# Tuning a minibinder against a DUF1840 protein

The target is a DUF1840 domain-containing protein from Burkholderiaceae. Its binding site combines a largely hydrophobic strand surface with a neighboring helical patch.

Target sequence: MLYKFQCKKSADVLMLEDLTSRIFEILDRPLEARGVFLIEQLPVAIEKLEAAIAEDEKLRKEMLEEKSENKEGSPPKVKHDRLGQRAFPFIQLLKAALANQEMVIWGV

The starting design is a 70-residue minibinder: SLLAEFKRKMKLLMGSMPDALEDIGELERAEGAGDPKVRAKEAEIMKMVRESYARQAEGLTADYLAKAAQ

In silico complex, binder last:
Amino acid sequence: MLYKFQCKKSADVLMLEDLTSRIFEILDRPLEARGVFLIEQLPVAIEKLEAAIAEDEKLRKEMLEEKSENKEGSPPKVKHDRLGQRAFPFIQLLKAALANQEMVIWGV
Amino acid sequence: SLLAEFKRKMKLLMGSMPDALEDIGELERAEGAGDPKVRAKEAEIMKMVRESYARQAEGLTADYLAKAAQ
Repeated sequence: MLYKFQCKKSADVLMLEDLTSRIFEILDRPLEARGVFLIEQLPVAIEKLEAAIAEDEKLRKEMLEEKSENKEGSPPKVKHDRLGQRAFPFIQLLKAALANQEMVIWGV
Repeated sequence: SLLAEFKRKMKLLMGSMPDALEDIGELERAEGAGDPKVRAKEAEIMKMVRESYARQAEGLTADYLAKAAQ
């Protein structure tokens, strides 16, 4: 399912079900076909996403350090999607909406 | 610097697009690869996603230019 997130002063952000589900799990919020982020909800949503991004980067850094120290031929699993990169369009939309004091909506 | 921050944001934006397009390809394979209706839907969604990224890139550029003019 394709989700389109909108605010008045920024380009729409389109995300498919899998990424949207990951994000809403991080936000501890049920994903519904339509909804809104109220202005007052934006700071905590941004905070939760930034915390999850920082944790993802920490785990990657630890994995790379283990690979560098471990010469045994265990194949590293290179993850294709960094959360910070994957979620960047969405978190930028939330930040822009907060800066412009507007809601973010979807399912319209 | 303003330029460095713009370059960082643009790199993150453009880096996310291949994964978004791969998600659409995975959805097409799960719904029935080879079905012309599924392929047509996939193509339309990919077009919409590419257009969204183009508008987002335009937004980053406009924001950088506005800040640089201050």

The target's strands present L2, L14, M15 and L16, with D12 in an adjoining loop, while its helices supply D18, Q85, R86, F88 and P89. The binder's first helix runs past target F88, Q85, R86 and L16, and its second meets target L2, L14, D12 and P89.

All structures and binding changes here are computed predictions, not experimental observations. Each trial alters the best design so far, called the template, and is compared with it.

1. What does D23E do to binding? It is predicted to enhance it. Binder D23, in the first helix, forms a salt bridge with target R86. The longer glutamate keeps that bridge, touches target L16 and hydrogen-bonds to the backbone of target D18. In this design, the extra reach seems to outweigh the approach to D18's negative charge. D23E joins the template.

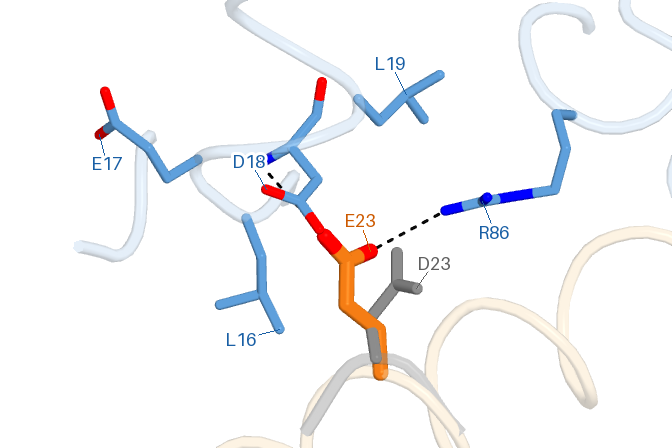
D23E, with the old side chain in gray, the new one in orange and target residues, including L16, D18 and R86, in blue. Each close-up shows one of several predicted models, with close polar atoms joined by dashes; the text follows the consensus of the predictions, so the two can differ.

2. True or false: would the L13V variant outperform the template? False, it is predicted to bind far worse. Binder L13 rests against target F88, and with valine there is no reliable bound arrangement. Valine is shorter and less comfortable in a helix, either of which could undermine this contact.

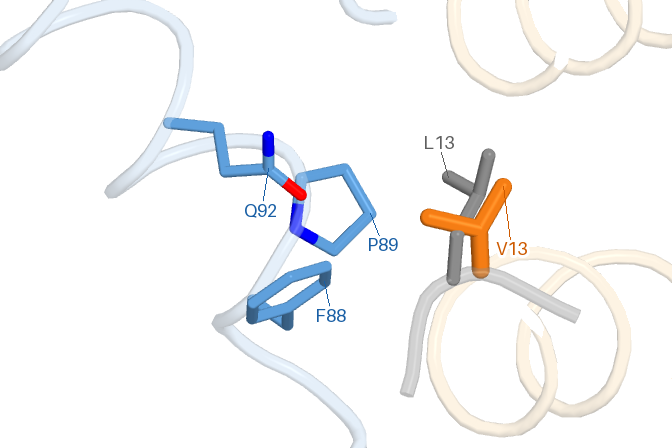
L13V beside target F88, P89 and Q92.

3. Is S52Y with Q56V a gain-of-affinity pair? No, predicted affinity falls sharply. In the binder's second helix, S52 hydrogen-bonds to the backbone of target D12, and Q56 grazes the same loop. The variant cannot be placed with confidence. Tyrosine may crowd the loop, but the two effects cannot be separated.

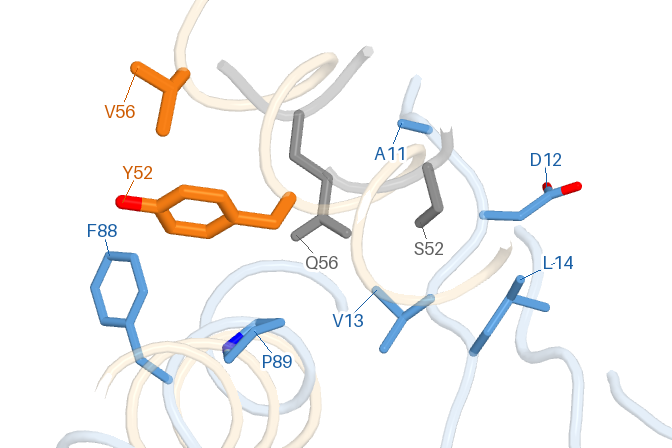
S52Y and Q56V laid onto the earlier design's pose, near target A11, D12, V13, L14 and P89.

4. Might A4E make this a weaker binder? No, the prediction is about equivalent. Binder position 4, early in the first helix, makes no lasting target contact as alanine or glutamate, so the new charge has no evident partner there. The template keeps A4.

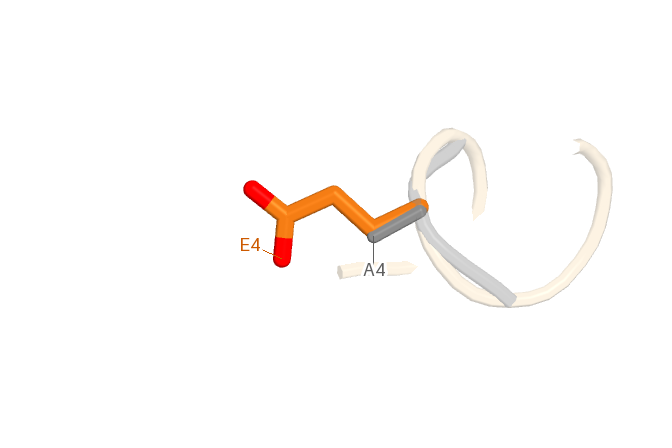
A4E, with no target residue close enough to draw.

5. Does D19F with E23D make the binder bind better? No, it is expected to bind worse. Binder F19 lies against target H80 and R86 and removes a negative charge near target D81. However, binder D23 lacks the hydrogen bond to target D18, binder G15 loses its backbone bond to target Q85, and binder M48 leaves target L14. Since the pair also undoes the first trial, D19F cannot take the blame alone.

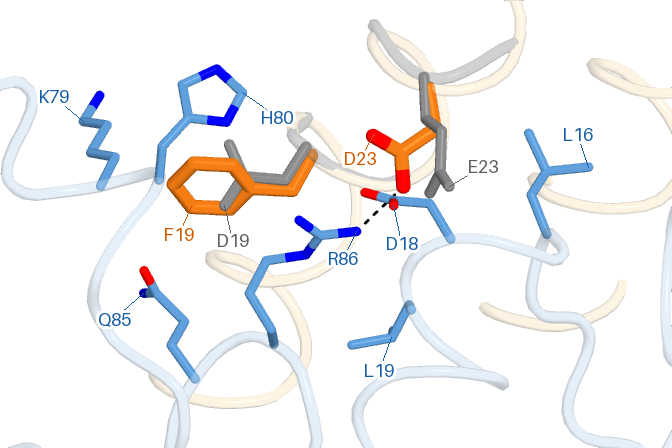
D19F and E23D near target L16, D18, H80, Q85 and R86.

6. What does M10I do to binding? It impairs modelled binding. Neither side chain at binder position 10 holds a steady contact with the target, so the contacts do not explain this. Isoleucine, which branches close to the backbone, may suit the first helix less well.

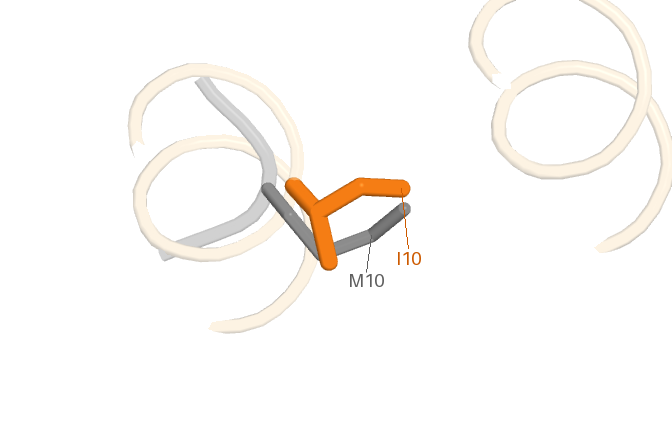
M10I, with no target residue near enough to show.

7. True or false: would A20M with E51K outperform the template? True, the pair is predicted to bind better. Binder A20 only brushes target L16 and R86, whereas methionine reaches from the first helix to target L14 and M15. Binder position 51 has no steady target contact before or after. A flexible nonpolar chain covering a hydrophobic strand is the likelier explanation, though no variant isolates it. Both substitutions are carried forward.

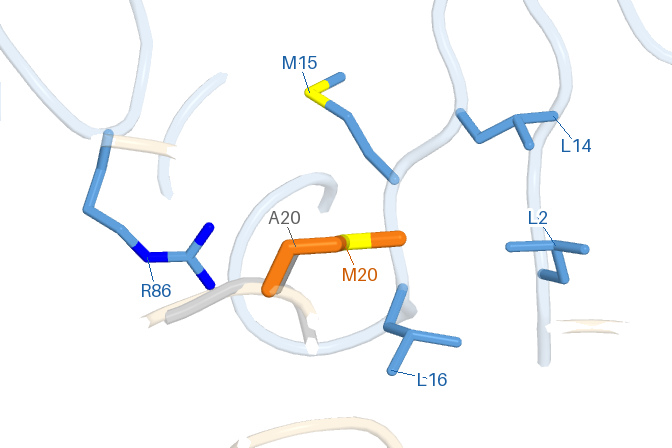
A20M among target L2, L14, M15, L16 and R86.

8. Is L13F a gain-of-affinity substitution? No, it greatly reduces computed affinity. The ring touches target P89 as well as F88, and binder D19 gains a hydrogen bond to target Q85, but binder V49 loses contact with target L14. The bulkier side chain may shift how the helices sit.

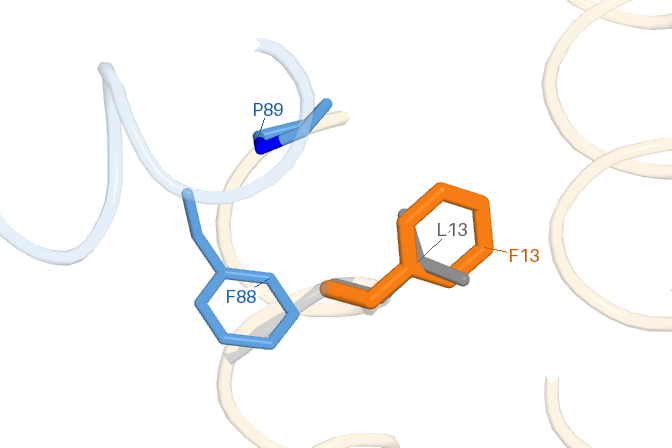
L13F beside target F88 and P89.

9. Might L12H make this a weaker binder? Yes, much weaker in the prediction. Binder L12 lies against target Q85 and F88, while histidine retains only F88, and binder V49 again parts from target L14. A more polar, rigid ring probably fits this surface less well than leucine.

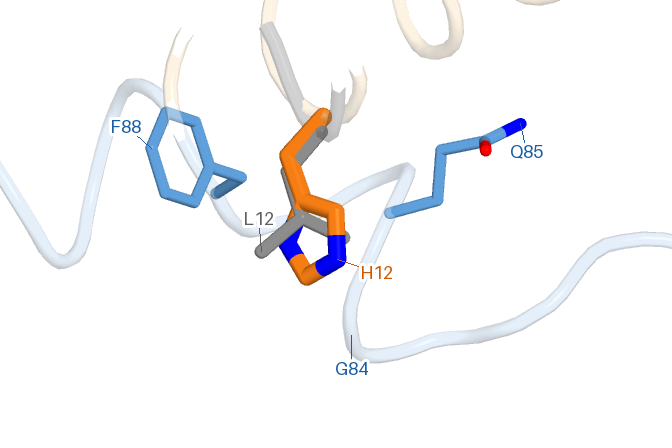
L12H near target G84, Q85 and F88.

10. Does K9F with Q56Y improve binding? No, predicted binding is far worse. In the template, binder K9 leans on target F88 and binder Q56 skims the loop around target D12. With aromatic rings at both positions, no dependable complex emerges. Crowding is plausible, but either substitution could be responsible.

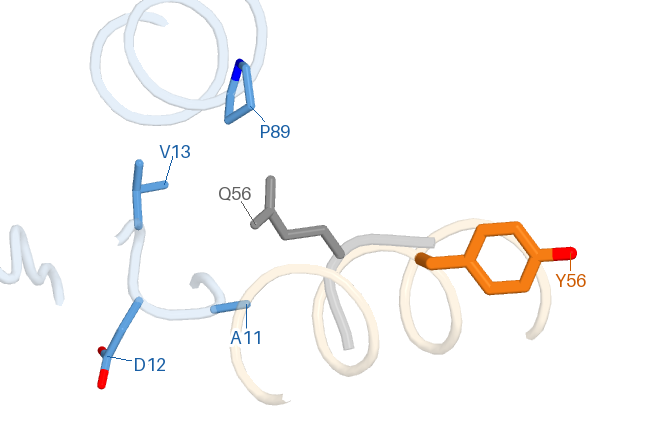
Q56Y laid onto the earlier design's pose, near target A11, D12, V13 and P89.

11. What does M48F do to binding? It is predicted to impair it severely. Binder M48, in the second helix, sits against target L14, and the phenylalanine variant has no trustworthy placement. Both residues are hydrophobic, which suggests that methionine's slim, flexible shape matters.

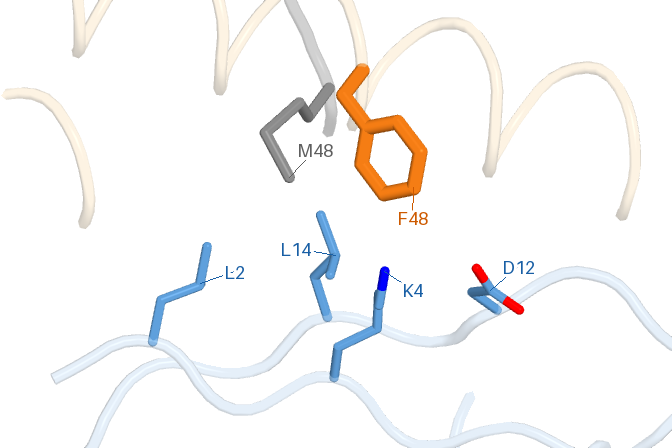
M48F near target L2, K4, D12 and L14.

12. True or false: would the E23D variant outperform the template? False, the two roughly tie in the prediction. Aspartate keeps the salt bridge to target R86 and gives up target L16, while binder D19 gains a hydrogen bond to target Q85. Glutamate's earlier advantage seems to depend on context, since in this template it no longer bonds to the backbone of target D18. Binder E23 stays.

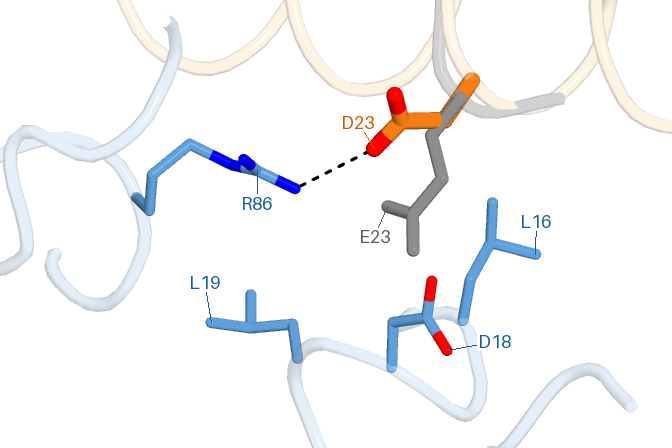
E23D beside target L16, D18, L19 and R86.

13. Is E23D with M48E a gain-of-affinity pair? No, it lowers predicted affinity. Binder D23 preserves the contacts with target L16 and R86, but binder E48 only grazes target K4 and L14. Because E23D alone is about neutral on this template, M48E is the likely cause, perhaps because a carboxylate is a poor partner for leucine.

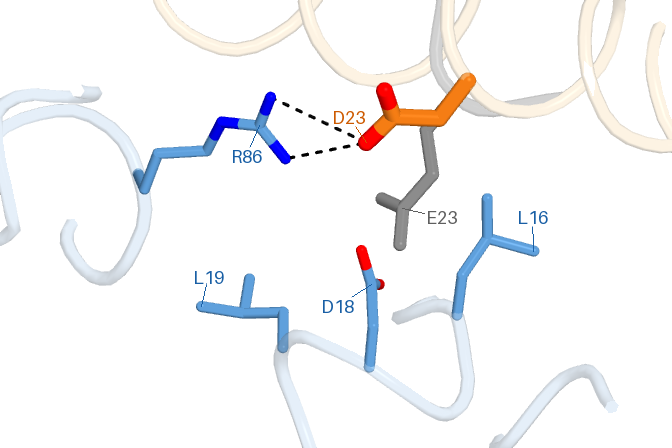
E23D from the paired variant, with target L16, D18, L19 and R86.

14. Might P18K make this a weaker binder? No, it is predicted to be far stronger. Binder position 18 has no steady target contact either way. Nearby, binder D19 trades its contact with target R86 for a hydrogen bond to Q85 and escapes the like charge of target D81, while binder S16 leaves Q85. Proline disrupts helical hydrogen bonding, so replacing it may let the first helix settle into a better shape, though lysine's charge could also contribute. P18K enters the template.

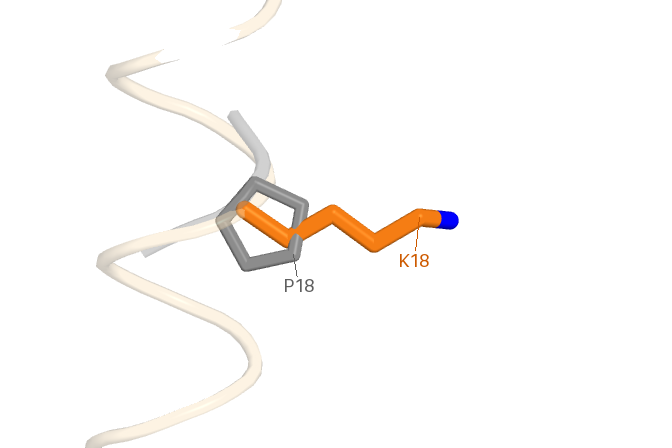
P18K, with no target residue within drawing range.

15. Does S52Y make the binder bind better? No, modelled binding goes down. Tyrosine touches target K4, D12 and L14, and binder S16 gains hydrogen bonds to the backbone of target Q85 and R86. But the bond from binder S52 to the backbone of target D12 is gone. A small hydroxyl side chain appears to suit this loop better than a broad ring.

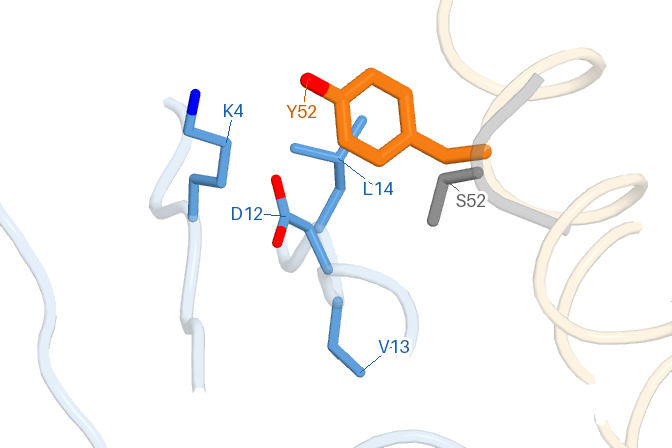
S52Y near target K4, D12, V13 and L14.

16. What do E23Y and S52V together do to binding? They are predicted to impair it greatly. Binder Y23 touches target L16 and D18 but forfeits the salt bridge to R86. Binder V52 still meets target L14, but its side chain cannot hydrogen-bond to target D12. New contacts from binder S16, M48 and Q56 apparently fail to compensate, and each substitution's share of the loss is unknown.

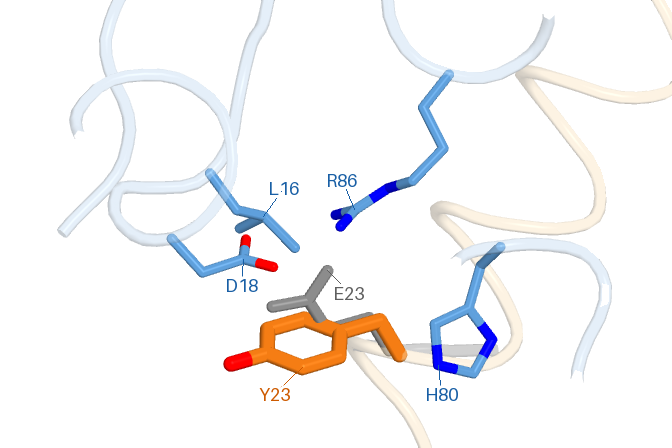
E23Y near target L16, D18, H80 and R86.

17. True or false: would the S16L variant outperform the template? False, it is expected to underperform. Binder S16 touches target P89, and leucine adds target H80 and Q85. Although binder V49 regains target L14, binder L13 comes away from target F88, and binder G15 and D19 lose their hydrogen bonds to target Q85. The larger residue may wedge its neighbors off the surface.

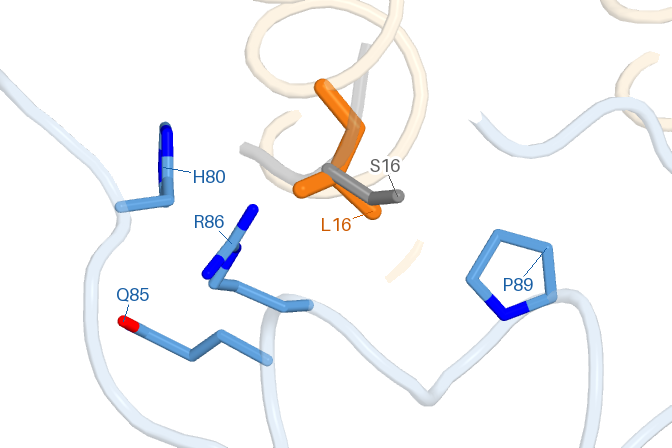
S16L among target H80, Q85, R86 and P89.

18. Is L13F a gain-of-affinity substitution on the current template? No, predicted affinity drops. Where leucine meets target F88, phenylalanine also reaches P89 and Q92, and binder D19 regains target R86. These added contacts do not explain the loss, but the results with valine and phenylalanine together suggest that leucine's shape fits best.

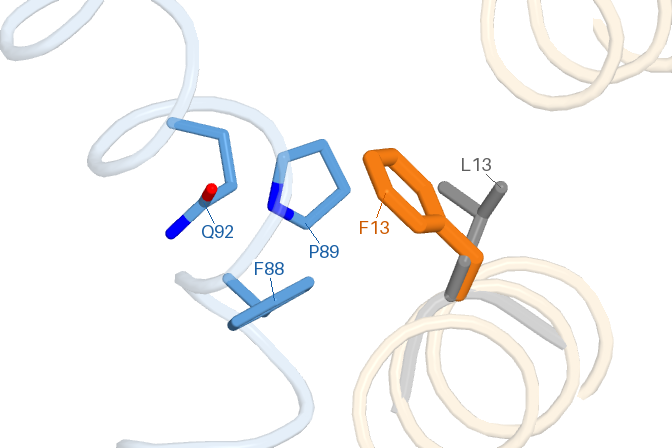
L13F beside target F88, P89 and Q92.

The best design overall carries P18K, A20M, D23E and E51K. It is predicted to bind far better than the starting design, and its interface is modelled with confidence.

Final sequence: SLLAEFKRKMKLLMGSMKDMLEEIGELERAEGAGDPKVRAKEAEIMKMVRKSYARQAEGLTADYLAKAAQ

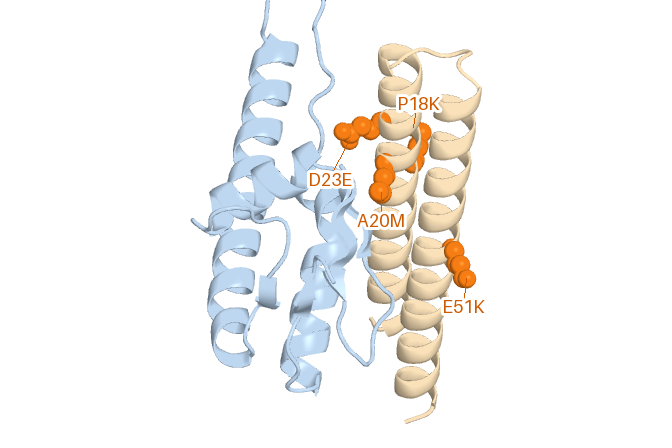
The whole final complex, with the target in pale blue, the binder in pale orange and side chains that differ from the start as orange spheres.

So what does this target want from a binder? Around target F88, the predictions favor leucines at binder positions 12 and 13, with K9 alongside. A small serine at binder position 16 joins binder Y53 against target P89 and seems to leave room for binder G15 and D19 to hydrogen-bond to target Q85. In the same binder helix, lysine is strongly favored over proline at position 18, even without a steady target contact.

Along the target's L14 to L16 strand, the favored design offers nonpolar M20, introduced together with K51, and I24. Binder position 23 wants an acid to pair with target R86, with glutamate matching or beating aspartate. Binder position 52 does best as serine, bonded to the backbone of target D12. Methionine is preferred to a ring or an acid at binder position 48, although it is not a steady contact in the final complex.

The predictions argue against added bulk at binder positions 13, 16, 48 and 52, histidine at 12, valine at 13 and isoleucine at 10. Touching more of this target often leaves predicted binding worse, so a new contact has to be weighed against the hydrogen bonds and packing it displaces.